Student: What surface does this nanobody cover on its target, an AraC effector-binding domain-containing protein from Enterococcus? Here are the sequences, each numbered sequentially, with no antibody numbering scheme.

Target: MDFCVESMDAFQLLGKAERQFINIVQANKFWDLCKQDGTLERLTRYSTSLDKEYIGIADSSSYDGKSYLYYIATPFDGNAIPDGFMTIHLPASLWIKFTCSSFVLDTANKDIWAYIYSEFFPASEYKPTEYQLEVYPCGDGSYSENKAEIWISVKTKA

Starting nanobody: QVQLVESGGGSVQAGGSLRLSCAASGNSDSLELSGWFRQGPGKEREGVASINRKKDREYYTDSVKGRFTISQDNAKNTIYLQMNSLKPEDTAMYFCAGADYIALAGDLQYIFQYWGRGTQVTVSS

The two are predicted to dock like this:
């Protein structure tokens, strides 16, 4: 699996949050709801990125022992927050960006995540921090899920 | 690797108290998240309590709130579970668990990377 390491400044996203519970697979239902109710179409219209990507975000800093916040979002540098949305601020960080073009991300998510946490990170000089992102680079209805990226905020091991 | 070794289990009458200890060894680094799990006879393993490294975030399952207290001594690399007002329903194998990082996008097992072998707690009526 190809990857790169990139230092990024803090950045802002626009999206919706849902509280996800441990041991219940809910993210795909949240994506389906946002697709069906027009939320993804609205995110595309407000996105300030040329790629109009959709971003799923697991926020481990919100973990309370049974649940955590999950976001569906897009890049956004505006000041006026559209009705029904919120801004999400990600801090400056080092990121590892994995390219998933050889996998169907929907059906291979468990295998990809298992590789990352059970093989890649143990053998690497990095450890994950608070944020795990699934980046879908197409927001205009012609997207390819096979081009998805996984971004994980990291720091070097002590 | 981090190794976790539990101690302090045993038998006690209902209403009694026990203090479990979990010694962490291996790399000298402190864990970012530490927790206690339990598995009773014929039941699935369940989370009991957890604490983060800064000690500003504690979680307890509803059935133990107000009776159990998790704590951590970073100088000794030891995690404790003080169990008061014990009930027969608390009878279980208790496991210490630890995480260098919190991984949410995968299987629940990746939240905690390290596990002890467990210590038995038996509460008689």

Tutor: It covers a patch rich in aromatic side chains. The target's loop residue Tyr63 meets the binder's CDR1 and CDR3, while CDR2 lies along target Asp64 to Lys66. CDR3 also reaches the target's helical Trp113 and Tyr117 and hydrogen-bonds to Gln132 on a strand. Every structure and binding effect we discuss is computed, not measured.

Student: What does Leu33→His do in the binder's CDR1?

Tutor: It is expected to reduce affinity. Leucine rests against target Tyr63, whereas the histidine design has no reliable pose. A polar ring probably replaces that nonpolar contact poorly.

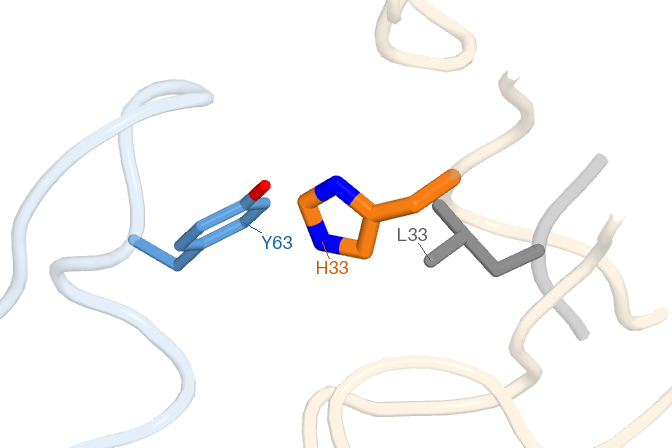
Leu33→His beside target Tyr63, with the old side chain gray, the new one orange and the target's residues blue. The close-ups each come from a single predicted structure, whose polar contacts are dashed; some don't hold up in repeat predictions, and the text doesn't count them.

Student: And Leu108→Glu, in CDR3?

Tutor: That comes out ahead in the prediction and becomes the current lead. Leucine has no steady contact, while glutamate brushes target Ile22 and Asn23. A polar side chain may suit this edge better, though such light contact explains little.

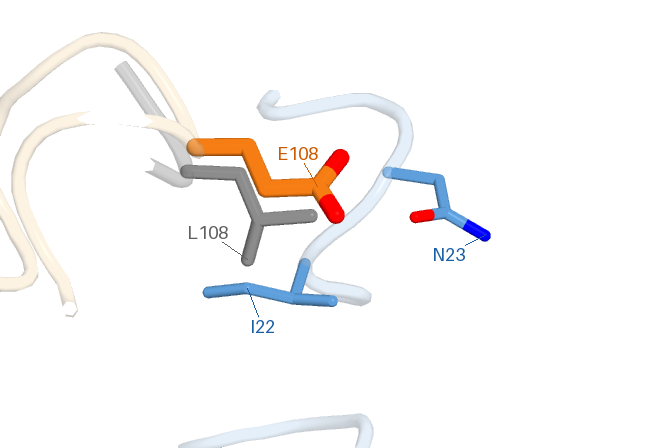
Leu108→Glu with target Ile22 and Asn23.

Student: With Glu108 in place, what about Gly106→Pro in CDR3?

Tutor: The modelled interaction gets much weaker. Glycine only grazes target Thr107. Proline settles against target Trp113, but the binder's Ala105 loses its own contact with that ring. Proline's restricted backbone may reshape the loop.

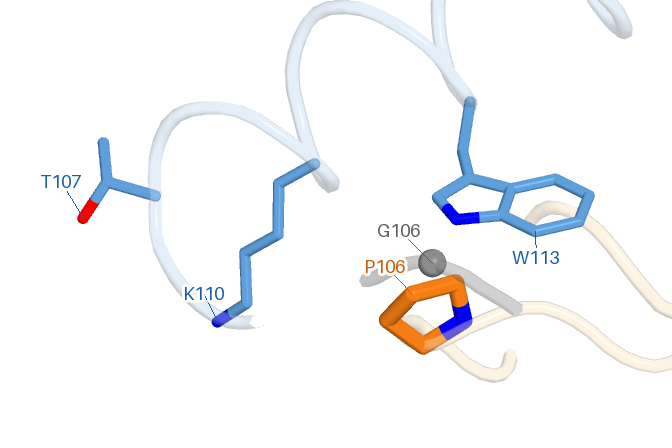
Gly106→Pro with target Thr107, Lys110 and Trp113.

Student: How does Tyr101→Trp fare, in the same loop?

Tutor: It is disfavored by the calculation. Tyrosine lies against target Tyr117 and Pro128; tryptophan keeps both and adds Phe121. The contacts don't explain the loss, but they show that touching more residues need not help.

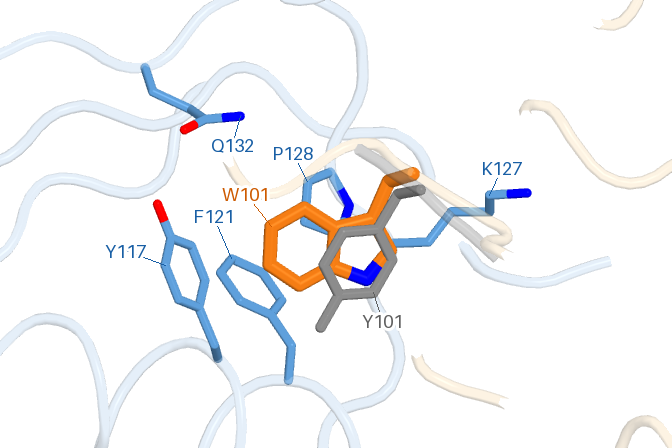
Tyr101→Trp with target Tyr117, Phe121, Lys127, Pro128 and Gln132.

Student: What happens with Leu104→Arg?

Tutor: It comes out far behind in the prediction. This CDR3 leucine nestles among target Ala58, Ser60, Tyr63 and Tyr68, and its backbone hydrogen-bonds to Gln132. With arginine, the binder cannot be placed reliably. A long, charged side chain probably fits badly in that uncharged pocket.

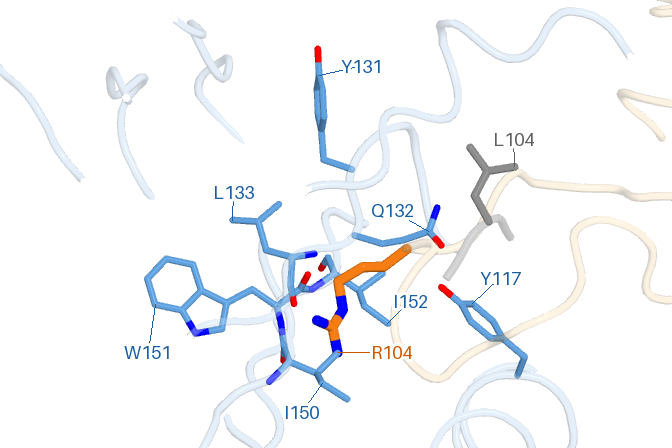
Leu104→Arg laid onto the earlier design's pose, with target residues including Tyr117, Gln132 and Trp151.

Student: Suppose Asp56→Gly and Arg57→Ile in CDR2 accompany Tyr101→Trp?

Tutor: Predicted affinity is about unchanged, so the current lead stays. Position 56 has no steady contact either way. Arg57 has none in the current lead, whereas isoleucine meets target Asp64. Trp101 again adds target Phe121, and binder Ser30 gains a backbone hydrogen bond to target Lys127. The CDR2 pair may offset tryptophan's cost, but their effects can't be separated.

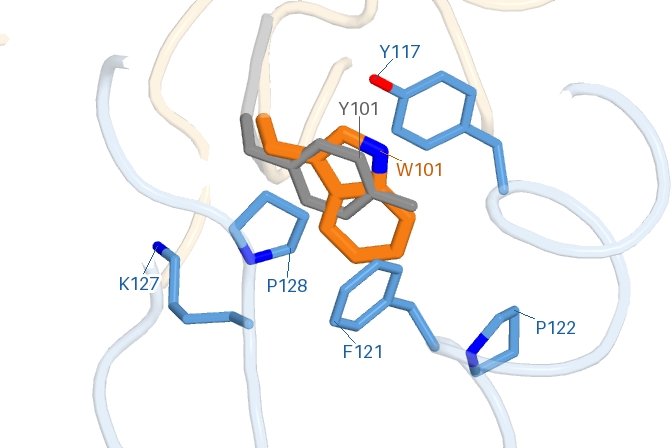
Tyr101→Trp in the triple mutant, with target Tyr117, Phe121, Pro122, Lys127 and Pro128.

Student: What about the binder's Asp107→Ala?

Tutor: That is expected to reduce affinity sharply. The CDR3 aspartate only skims target Lys110, yet with alanine the pose becomes uncertain. Its charge may complement the lysine, or it may help hold the loop's shape.

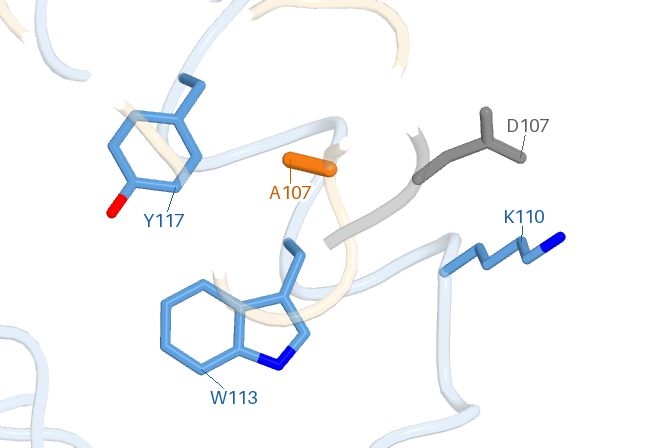
Asp107→Ala with target Lys110, Trp113 and Tyr117.

Student: And Ala103→Ser?

Tutor: The calculation strongly disfavors it. Alanine's methyl group sits against target Tyr117, and serine leaves no dependable pose. A hydroxyl there may be buried without a hydrogen-bond partner.

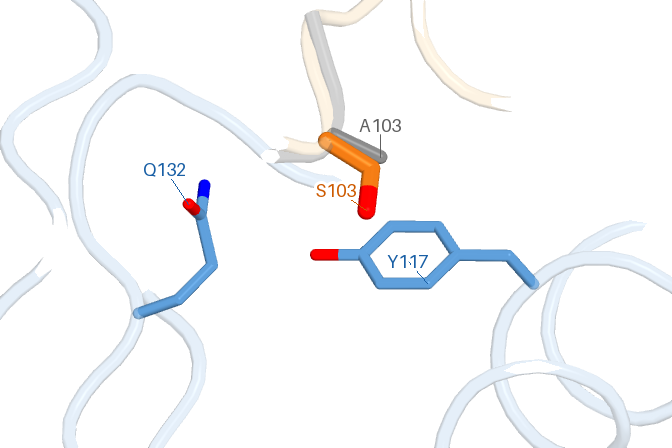
Ala103→Ser with target Tyr117 and Gln132.

Student: What if Ala103→Ser comes with Gln109→Pro and Ile111→Val, all in CDR3?

Tutor: This design falls far behind in the prediction. In the current lead, Ala103 touches target Tyr117, Ile111 touches target Ile22 and Tyr63, and Gln109 has no steady partner. The triple mutant has no trustworthy pose. Serine alone does comparable harm, so we can't judge the other two mutations.

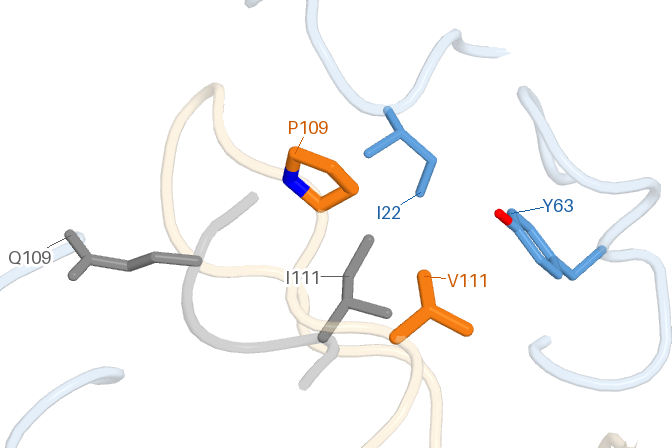
Ile111→Val and Gln109→Pro with target Ile22 and Tyr63.

Student: Then what does Gln109→Pro do alone?

Tutor: The modelled interaction becomes far weaker, with no settled pose. Since glutamine has no steady contact to lose, the likely cause is proline constraining the CDR3 backbone.

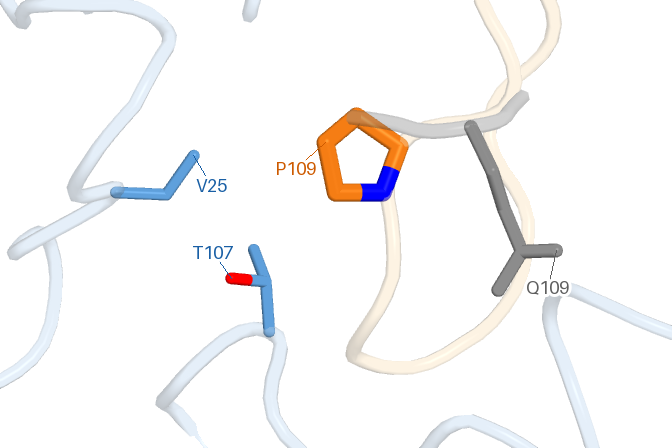
Gln109→Pro laid onto the earlier design's pose, with target Val25 and Thr107.

Student: How about Tyr59→Arg in CDR2, with Asp100→Phe and Tyr110→Asn in CDR3?

Tutor: Together they are expected to reduce affinity greatly. Tyr59 lies along target Asp64 and Gly65, hydrogen-bonding to the Asp64 backbone. Asp100 grazes target Lys127, and Tyr110 covers target Ala114. The mutant has no clear pose. Losing two aromatic contacts could matter, but no single mutation can be blamed.

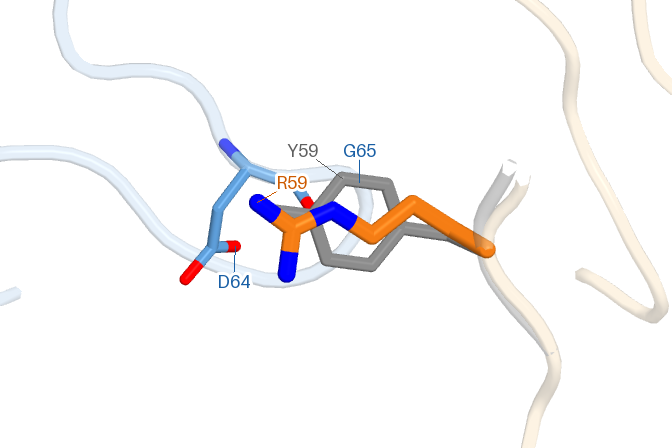
Tyr59→Arg laid onto the earlier design's pose, with target Asp64 and Gly65.

Student: Back in CDR1, what does Leu33→Gly do?

Tutor: It is heavily disfavored by the calculation, and the pose is uncertain. Glycine removes the side chain that meets target Tyr63. Taken with histidine, this suggests the position needs nonpolar bulk.

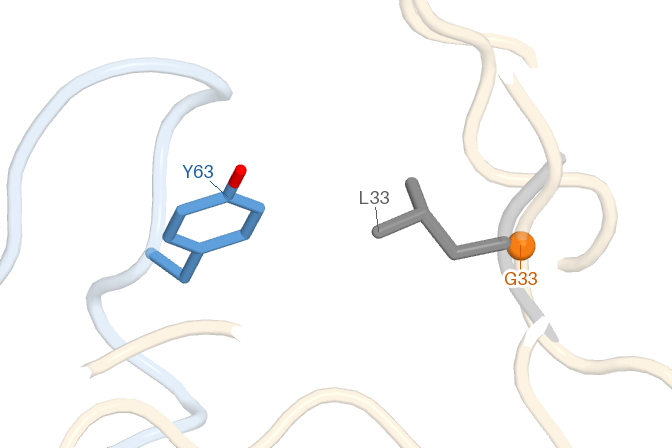
Leu33→Gly laid onto the earlier design's pose, with target Tyr63.

Student: And Arg57→Ile and Glu58→Ile in CDR2, plus Phe112→Tyr in CDR3?

Tutor: The modelled interaction gets stronger, making this the current lead. Ile57 reaches target Asp64 where arginine has no steady contact, while positions 58 and 112 have none before or after. Elsewhere, binder Asp100 forms a salt bridge with target Lys127, and binder Glu108 gains a backbone hydrogen bond to target Asn23. The loops may sit better, but the credit belongs to the set.

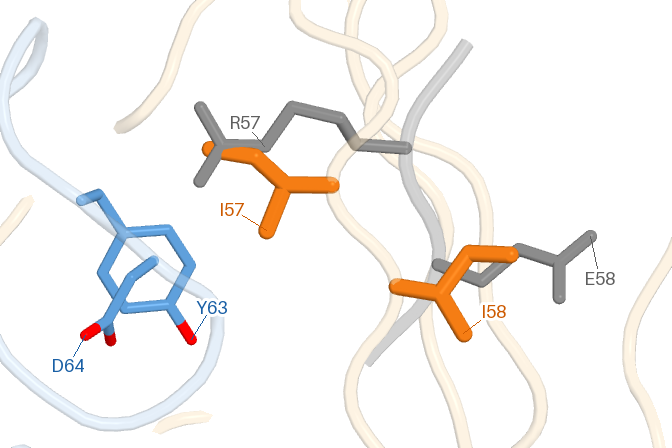
Arg57→Ile and Glu58→Ile with target Tyr63 and Asp64.

Student: How does Tyr101→Trp do on this background?

Tutor: It comes out behind in the prediction. Tyrosine now touches target Tyr117, Lys127 and Pro128, and tryptophan keeps only Tyr117 and Pro128. Since it loses as a single mutation on both backgrounds, the larger ring probably fits less well.

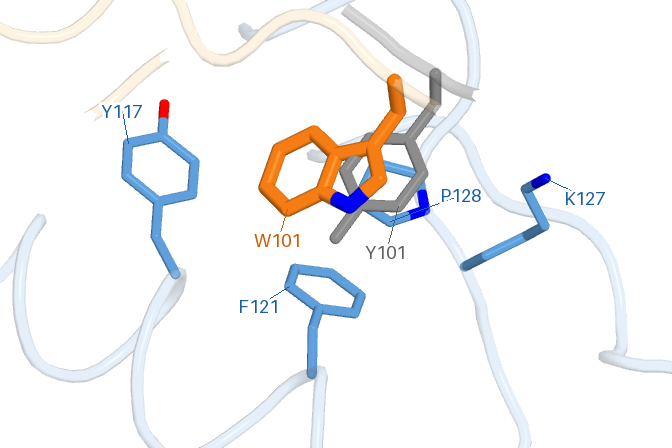
Tyr101→Trp with target Tyr117, Phe121, Lys127 and Pro128.

Student: What about Ile111→Val by itself?

Tutor: It is expected to enhance affinity, and it joins the current lead. Valine keeps isoleucine's contacts with target Ile22 and Tyr63, while binder Asp100 loses its salt bridge to target Lys127. The contacts don't account for the gain, though the shorter side chain may fit more comfortably.

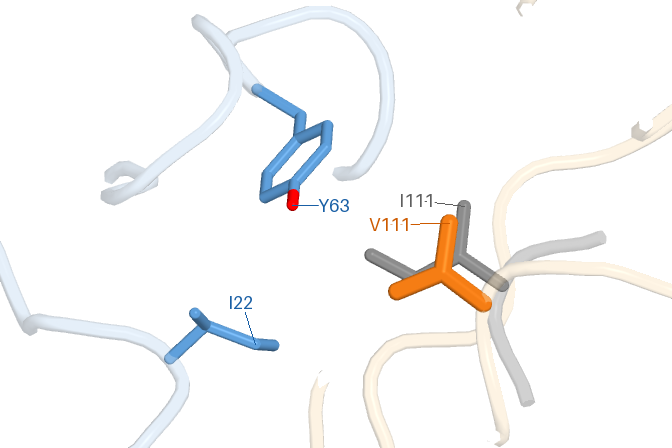
Ile111→Val with target Ile22 and Tyr63.

Student: And Ser50→Asp, in CDR2?

Tutor: The modelled interaction weakens greatly. Serine brushes target Gly65, and aspartate brushes Tyr63 too. Binder Ser30 and Asp100 gain backbone hydrogen bonds to target Lys127, and Ala105 gains one to Gln132. However, binder Lys55 loses its hydrogen bond to the target's Ser61 backbone, Ile57 leaves Asp64, and Leu104 leaves Ala58. A negative charge near target Asp64 may shift the binder.

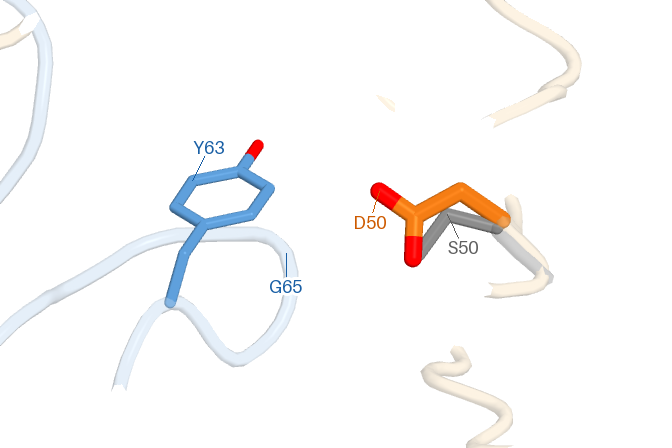
Ser50→Asp with target Tyr63 and Gly65, the old binder laid onto the new pose.

Student: Which design is best overall?

Tutor: The one carrying Arg57→Ile, Glu58→Ile, Leu108→Glu, Ile111→Val and Phe112→Tyr. It comes out far ahead of the start in the prediction, with a confidently modelled interface in which Glu108 touches target Ile22 and hydrogen-bonds to Asn23.

Final nanobody: QVQLVESGGGSVQAGGSLRLSCAASGNSDSLELSGWFRQGPGKEREGVASINRKKDIIYYTDSVKGRFTISQDNAKNTIYLQMNSLKPEDTAMYFCAGADYIALAGDEQYVYQYWGRGTQVTVSS

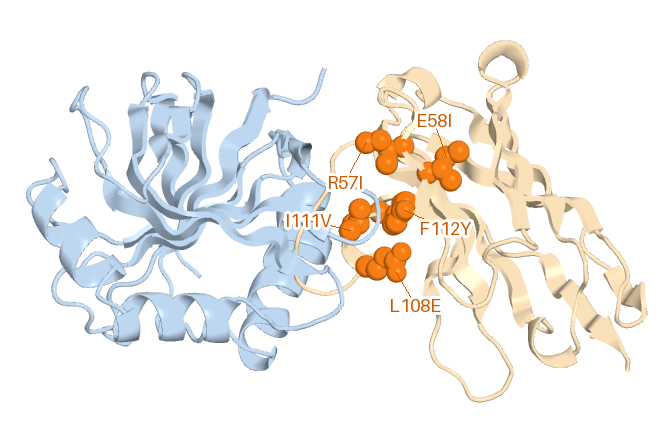
The whole final complex, with the target pale blue, the binder pale orange and side chains that differ from the start as orange spheres.

Student: So what does this target want from a binder?

Tutor: The predictions favor nonpolar side chains around target Tyr63, supplied by binder Leu33, Ile102, Leu104 and Val111. Against target Tyr117, they favor a small alanine at 103 and tyrosine over tryptophan at 101. At the edges, they favor Glu108 by target Asn23 and Asp107 by target Lys110. Ile57, Tyr59 and Tyr110 also contribute contacts, though none is tested alone.

The predictions argue against proline at 106 or 109, histidine or glycine at 33, serine at 103, arginine at 104 and aspartate at 50. Above all, they favor keeping CDR3's shape and snug fit over simply adding contacts.